The target is HD_0322, a bacterial protein of the RutC family. The site in question combines a glutamate-rich helix with neighbouring strand and loop residues, and the binder is a nanobody of 119 residues.

Target sequence: MLKRFHTGDLVSRMVTHNGVVHLSGLTSRDTKKGLADQTREVLERIEEALAEAGSDKSRILTATIWLADFKDKEEMNAIWRNWLPAGAAPARAAMQVELGKGILIEIMVQAACD

Starting nanobody: EVQLVESGGGLVKPGGSLRLSCAASGFTDDYPTMAWFRQAPGKEREFVSKIIGRNSTKYADSVKGRFTISRDNAKNSLYLQMNSLRAEDTAVYYCARVYPLFDYDYNIWGQGTLVTVSS

Here is the predicted structure of the unmutated complex.
Amino acid sequence: MLKRFHTGDLVSRMVTHNGVVHLSGLTSRDTKKGLADQTREVLERIEEALAEAGSDKSRILTATIWLADFKDKEEMNAIWRNWLPAGAAPARAAMQVELGKGILIEIMVQAACD
Amino acid sequence: EVQLVESGGGLVKPGGSLRLSCAASGFTDDYPTMAWFRQAPGKEREFVSKIIGRNSTKYADSVKGRFTISRDNAKNSLYLQMNSLRAEDTAVYYCARVYPLFDYDYNIWGQGTLVTVSS
Repeated sequence: MLKRFHTGDLVSRMVTHNGVVHLSGLTSRDTKKGLADQTREVLERIEEALAEAGSDKSRILTATIWLADFKDKEEMNAIWRNWLPAGAAPARAAMQVELGKGILIEIMVQAACD
Repeated sequence: EVQLVESGGGLVKPGGSLRLSCAASGFTDDYPTMAWFRQAPGKEREFVSKIIGRNSTKYADSVKGRFTISRDNAKNSLYLQMNSLRAEDTAVYYCARVYPLFDYDYNIWGQGTLVTVSS
């Protein structure tokens, strides 16, 4: 059953279909924070959204990570590694792109759900 | 539509306890993220505690060890047990539905219940 949640003109924040939850890309609410704090906030909110969909971070299938500056990649990786359960790393791509003013990271995930 | 109604506020002496309740209706989610916020006179509304998924909880540093959030999904109710109350805990307490993928402007709020901690 295809379900769409929080649907605007251009995006749905969450879509579920065939046992998979698809989240739209997420960025920090506070663009004045440094990379580590933006990353921790975004990951926390992803985890909360997955929990609402009957999923969790151990069930992430894919993750796309956009960074404003690749000098931040190793700092992001340390936080990401700490956040993941052992053996649960998803298929992942991380790339550098121009993001909006003050946005240092954006993360989009897909996860298995019941 | 989601509706939230708080109760259980009142006057209590320092060191006392209160239990706040929030009756919720209109949810379609199995495990909505729910939270308590408070607003003291002359201050901005501030986070107190939230419950995520089945049993994950978080607390503001100022209330850790004194307050406990819980919910009863069968009754669609959210609770805040407040122990060892202090004058600084005096505020209107709000139940909220928090959407993790949105800014706090999208929160759905109850009407609030007043807690006064005074000798």

Numbering runs sequentially along each chain and follows no antibody scheme. Every structure and every effect on binding here is computed, a judgement drawn from a predicted interface and not from a measurement.

In the starting model, the binder's K50 forms salt bridges with target E44 and E48, and its R97 with target E52. Its CDR3 loop, including Y99 through F102, lies against target H6, R13, R29 and the helix. Each trial mutates the incumbent, the best design so far, and is compared with it.

## Trial 1: Y104K

Y104K, in CDR3, is predicted to be helpful. The tyrosine rests against target R29, whereas the lysine only grazes it. The gains appear elsewhere: binder Y31 settles against target E52 and G54, and binder K58 forms a salt bridge with target E48. Removing the ring may therefore let the nanobody sit differently. Y104K is carried forward.

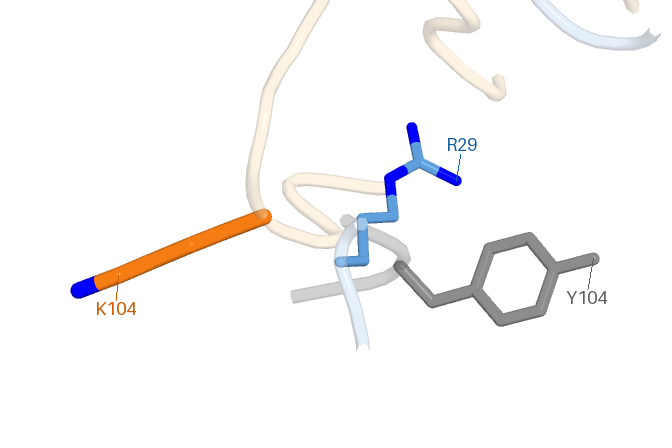
Y104K near target R29, with the old binder laid onto the new pose, the old side chain in gray, the new one in orange and the target residue in blue. Dashes in these pictures mark polar contacts in a single prediction; only those that persist from model to model count as bonds in the text.

## Trial 2: D103L/D105Y

The CDR3 pair D103L/D105Y is predicted to be very harmful. In the incumbent, D103 forms salt bridges with target R13 and R45, and D105 with target R29. The variant cannot be placed on the target reliably. Stripping negative charge from a loop that faces arginines is a plausible cause, though neither mutation can be blamed alone. Both are dropped.

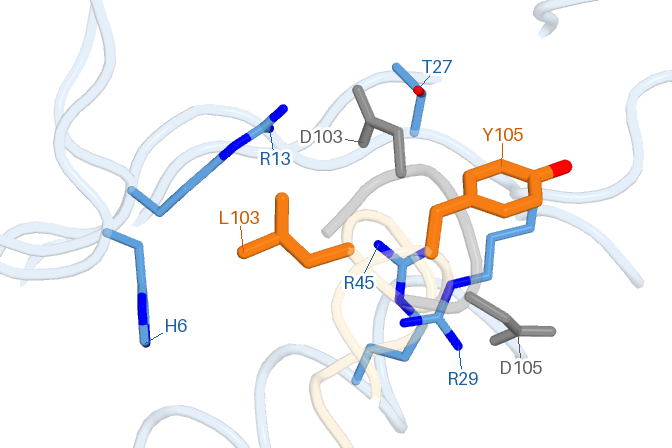
D103L/D105Y laid onto the earlier design's pose, with target H6, R13, T27, R29 and R45.

## Trial 3: Y31R

Y31R, in CDR1, is predicted to be harmless but no improvement. The tyrosine lies against target E52 and G54, while the arginine keeps only E52. A positive charge near the acidic helix might make up for the lost contact. The incumbent retains Y31.

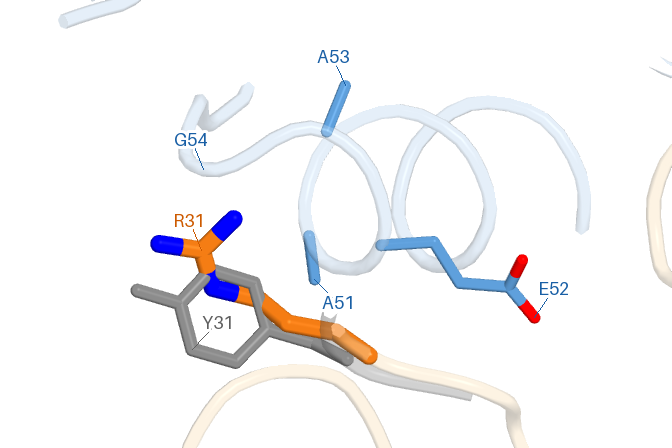
Y31R beside target A51, E52, A53 and G54.

## Trial 4: Y99E

With Y99E in CDR3, the nanobody is expected to be a much weaker binder. Y99 leans on target H6 and shares a backbone hydrogen bond with target R29; the glutamate variant has no dependable pose to inspect. Losing the ring, or bringing a charge to this spot, may unsettle the loop. Evidently the target's arginines do not make acid welcome throughout CDR3. Y99 stays.

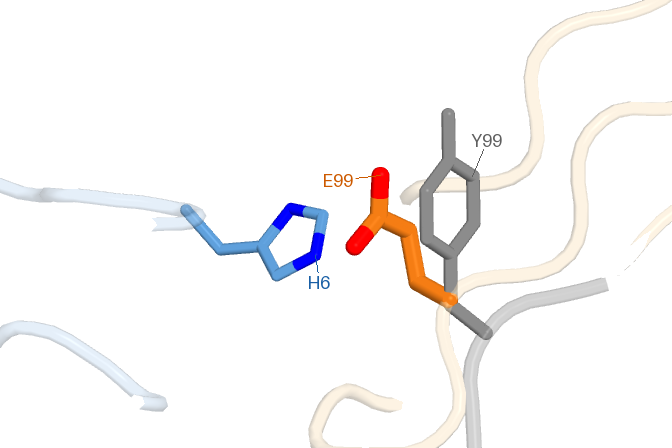
Y99E beside target H6.

## Trial 5: D29F/F102Y

D29F/F102Y, changing CDR1 and CDR3 together, is expected to give a stronger binder. Binder D29 sits close to the like charge of target E52, and phenylalanine replaces that likely repulsion with packing against target F5, M14 and E52. Binder Y102 preserves the contact with target H6 and the backbone hydrogen bonds to R29 and R45, but no longer rests on R13.

Along the helix, binder I52 and S56 now reach target E47, and binder T33 trades a backbone hydrogen bond to target E52 for packing on E48. Binder Y31 slips away from target E52 and G54. Relief of charge repulsion is a reasonable explanation, but the mutations are not tested separately. Both join the incumbent.

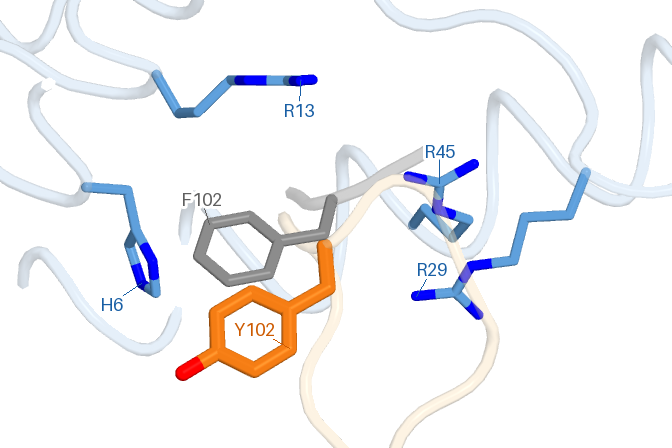
F102Y among target H6, R13, R29 and R45.

## Trial 6: V98T

V98T, near the start of CDR3, is predicted to be harmful. Valine only brushes target E48 and E52, and threonine brushes E52 alone. Binder I52 and S56 lose target E47, binder T33 exchanges packing on target E48 for hydrogen bonds to E52, and binder Y99 gains contact with target H6. These scattered shifts suggest that valine helps position the loop. It is retained.

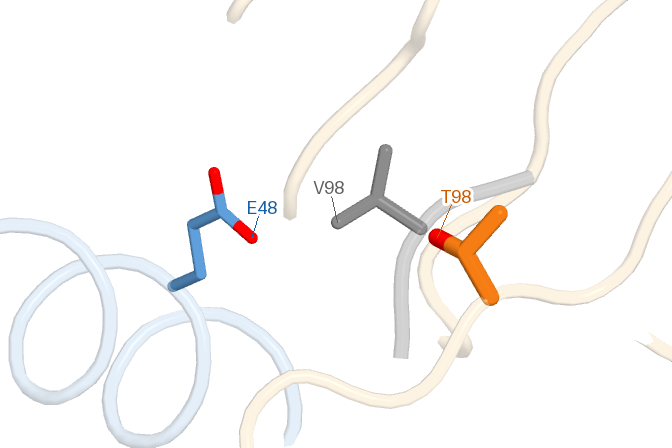
V98T near target E48.

## Trial 7: Y31R

Y31R, now made in a design carrying D29F/F102Y, is predicted to be helpful. Here the tyrosine hardly reaches target E52, whereas arginine lies against both E52 and G54. Binder F29 meanwhile gives up its packing on target F5 and E52.

The contrast with trial 3 probably reflects what is being replaced: a well-seated tyrosine then, a loosely engaged one now. A neutral mutation can be worth revisiting after its surroundings change. Y31R is carried forward.

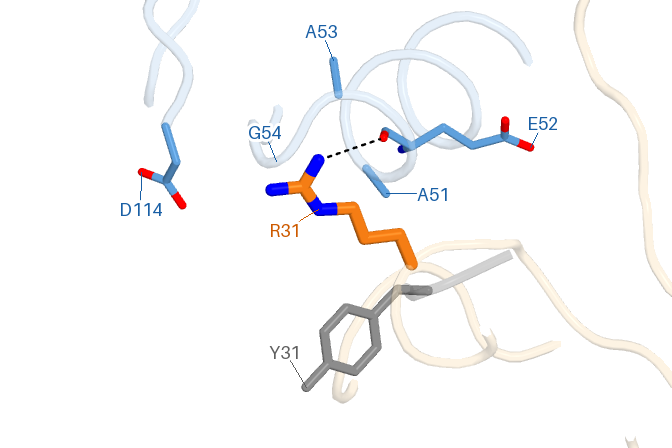
Y31R with target A51, E52, A53, G54 and D114.

## Trial 8: P32A/D105N

P32A/D105N, in CDR1 and CDR3, is predicted to be harmless, with no gain. Binder P32 just skims target E52, and alanine makes no lasting contact. At binder position 105, asparagine still lies against target R29, with a hydrogen bond in place of the salt bridge, apparently an adequate substitute. The incumbent stands.

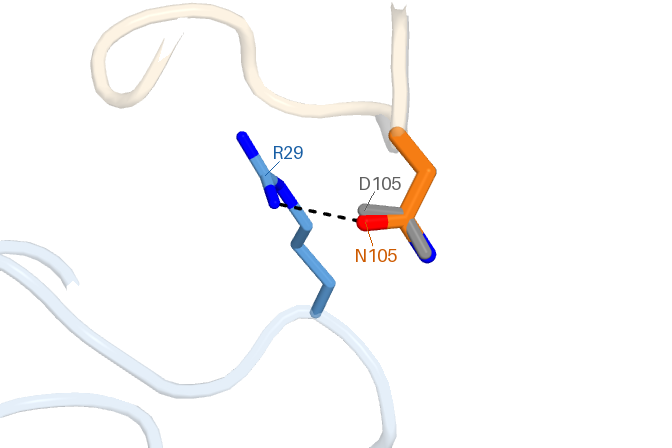
D105N beside target R29.

## Trial 9: D105N

On its own, D105N is also predicted to be harmless. This time the asparagine only grazes target R29, losing both the packing and the salt bridge. That suggests the bridge is dispensable in this design, however attractive it looks in a model. The incumbent keeps D105.

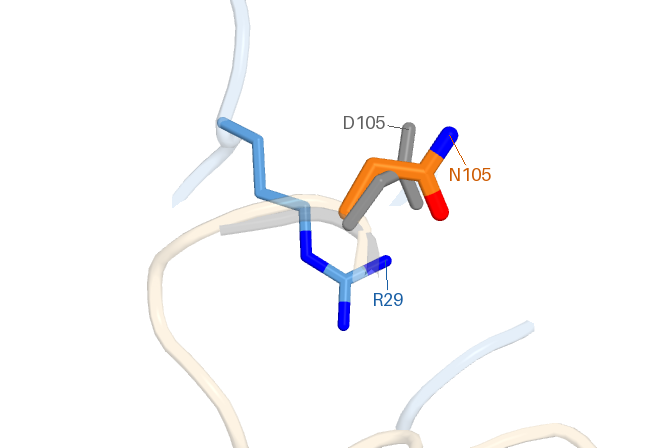
D105N and target R29.

## Trial 10: R31L

The CDR1 variant R31L is expected to be a weaker binder. Leucine keeps the contact with target E52 but misses G54, and binder L101 loses its packing on target M14. Arginine's length and positive charge probably suit this end of the acidic helix better than a shorter, nonpolar side chain. R31 remains.

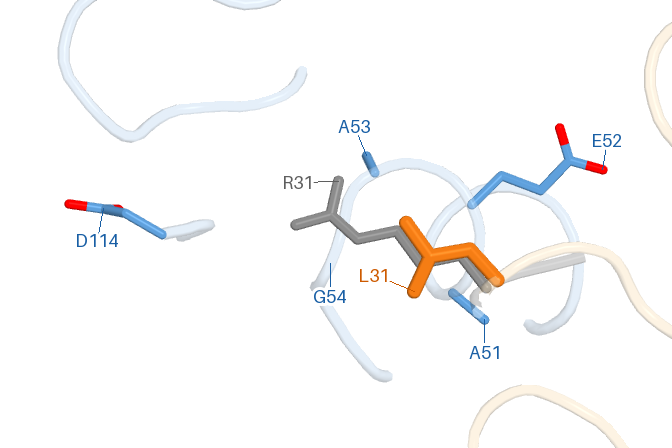
R31L with target A51, E52, A53, G54 and D114.

## Trial 11: V98L

V98L, in CDR3, is predicted to be harmful. Like valine, leucine makes only glancing contact with target E48 and E52. However, binder R31 loses target G54, binder P100 loses its backbone hydrogen bond to target R29, and binder K58 approaches the like charge of target K57.

Since polar threonine and larger leucine both fare worse, the position seems to need a side chain that is both compact and nonpolar, perhaps to support the loop. V98 stays.

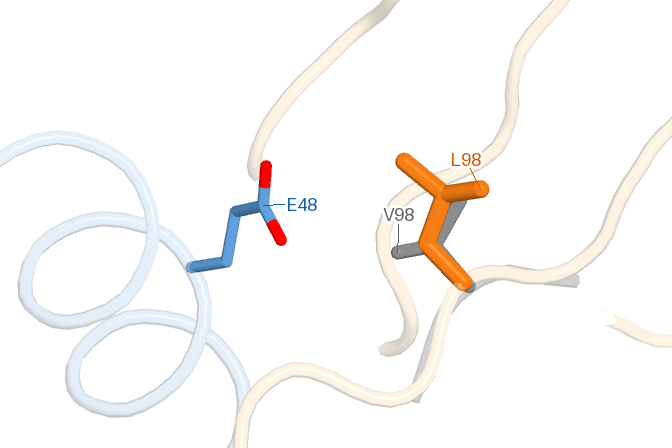
V98L near target E48.

## Trial 12: D30S/D105N

D30S/D105N, which removes an acid from each of CDR1 and CDR3, is expected to bind about as well as the incumbent. Neither aspartate nor serine at binder position 30 holds a contact with the target. Binder N105 rests on target R29 and replaces the salt bridge with a hydrogen bond. Neither mutation is adopted.

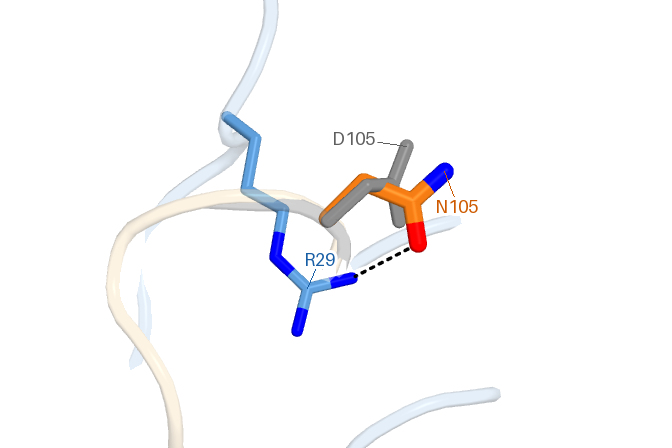
D105N next to target R29.

## Trial 13: N55D

In CDR2, N55D is predicted to be neutral. Neither side chain engages the target consistently, so the added charge presumably has little to act on. The incumbent is unchanged.

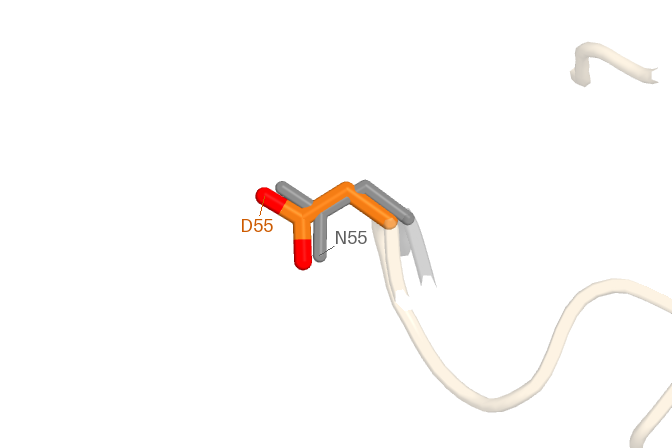
N55D, with no target residue near enough to be drawn.

## Trial 14: P32A

Taken alone, the CDR1 mutation P32A is predicted to be harmless. Proline and alanine each touch target E52 only lightly. Proline restricts the backbone, but that stiffness does not appear necessary here. With nothing gained, P32 stays.

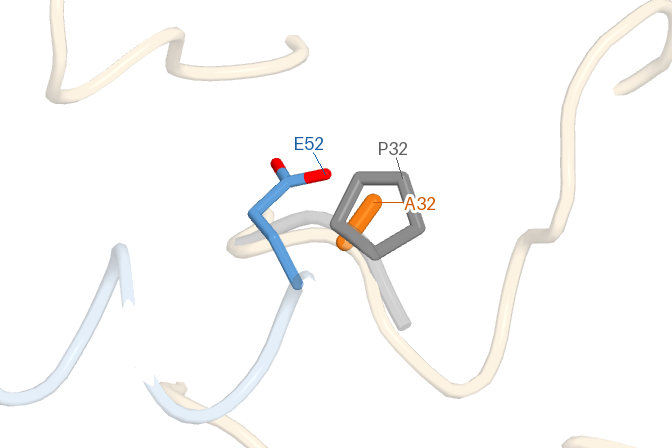
P32A near target E52.

## Trial 15: N55D/D105N

Combining CDR2 and CDR3 mutations as N55D/D105N leaves predicted binding about the same. Binder position 55 still has no stable partner, and N105 lies against target R29 without the salt bridge. These individually neutral mutations remain neutral together, and the incumbent holds.

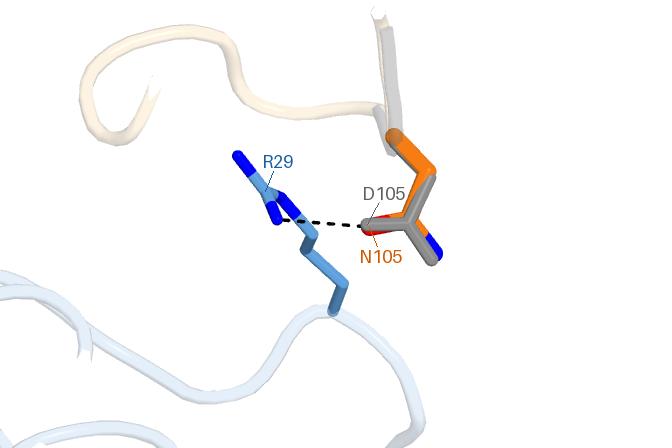
D105N alongside target R29.

## Trial 16: R31L/I52D

R31L/I52D, in CDR1 and CDR2, is expected to give a far weaker binder. In the incumbent, R31 rests on target E52 and G54, and I52 on target E47 and E48; the variant yields no trustworthy pose. R31L is already unfavorable alone, and the larger setback suggests that I52D adds to it, plausibly by setting a negative charge against glutamates. Both are discarded.

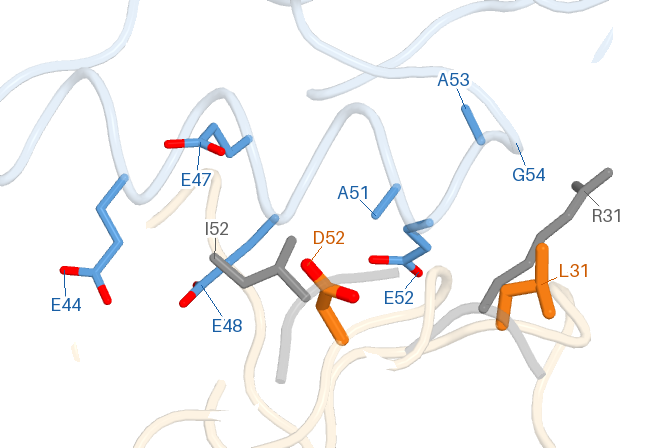
R31L/I52D with target E44, E47, E48 and A51 through G54.

## The resulting design

The best design overall comes from trial 7 and carries D29F/Y31R/F102Y/Y104K. It is expected to be a much stronger binder than the starting nanobody, and its interface is modelled with confidence.

Final sequence: EVQLVESGGGLVKPGGSLRLSCAASGFTFDRPTMAWFRQAPGKEREFVSKIIGRNSTKYADSVKGRFTISRDNAKNSLYLQMNSLRAEDTAVYYCARVYPLYDKDYNIWGQGTLVTVSS

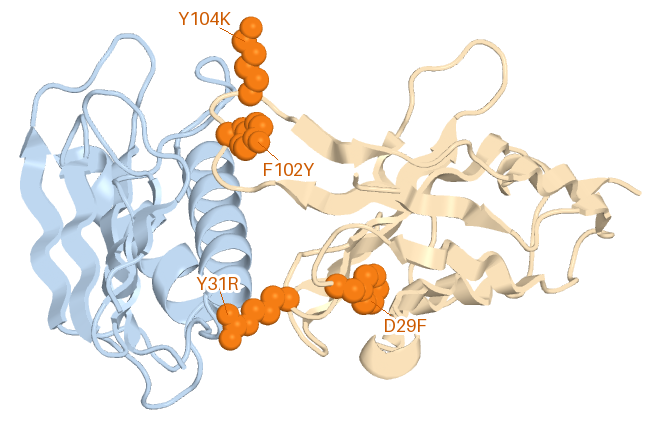
The whole final complex, with the target in pale blue, the binder in pale orange and the side chains of D29F/Y31R/F102Y/Y104K as orange spheres.

## What this target wants

Along the target's acidic helix, the predictions favor positive side chains supported by uncharged ones. Binder K50 pairs with target E44 and E48, binder R97 pairs with target E52, and the binder's long R31 covers target E52 and G54. The binder's T33 and nonpolar I52 supply packing, and its S56 hydrogen-bonds to target E47.

In CDR3, the favored design keeps the ring-bearing and nonpolar stretch from Y99 to Y102. It makes backbone hydrogen bonds with target R29 and R45, while its L101 nestles among target H6, R13, M14 and A49. Binder D103 and D105 pair with target R13 and R29 respectively, though asparagine serves about equally well at 105. The predictions also prefer valine at binder position 98, lysine over tyrosine at 104, and F29 with Y102 as a pair. The mutations tried at 30, 32 and 55 matter little.

The binder changes they disfavor are leucine at 31, especially with aspartate at 52, threonine or leucine at 98, glutamate at 99, and the joint replacement of D103 and D105 with bulky, uncharged residues.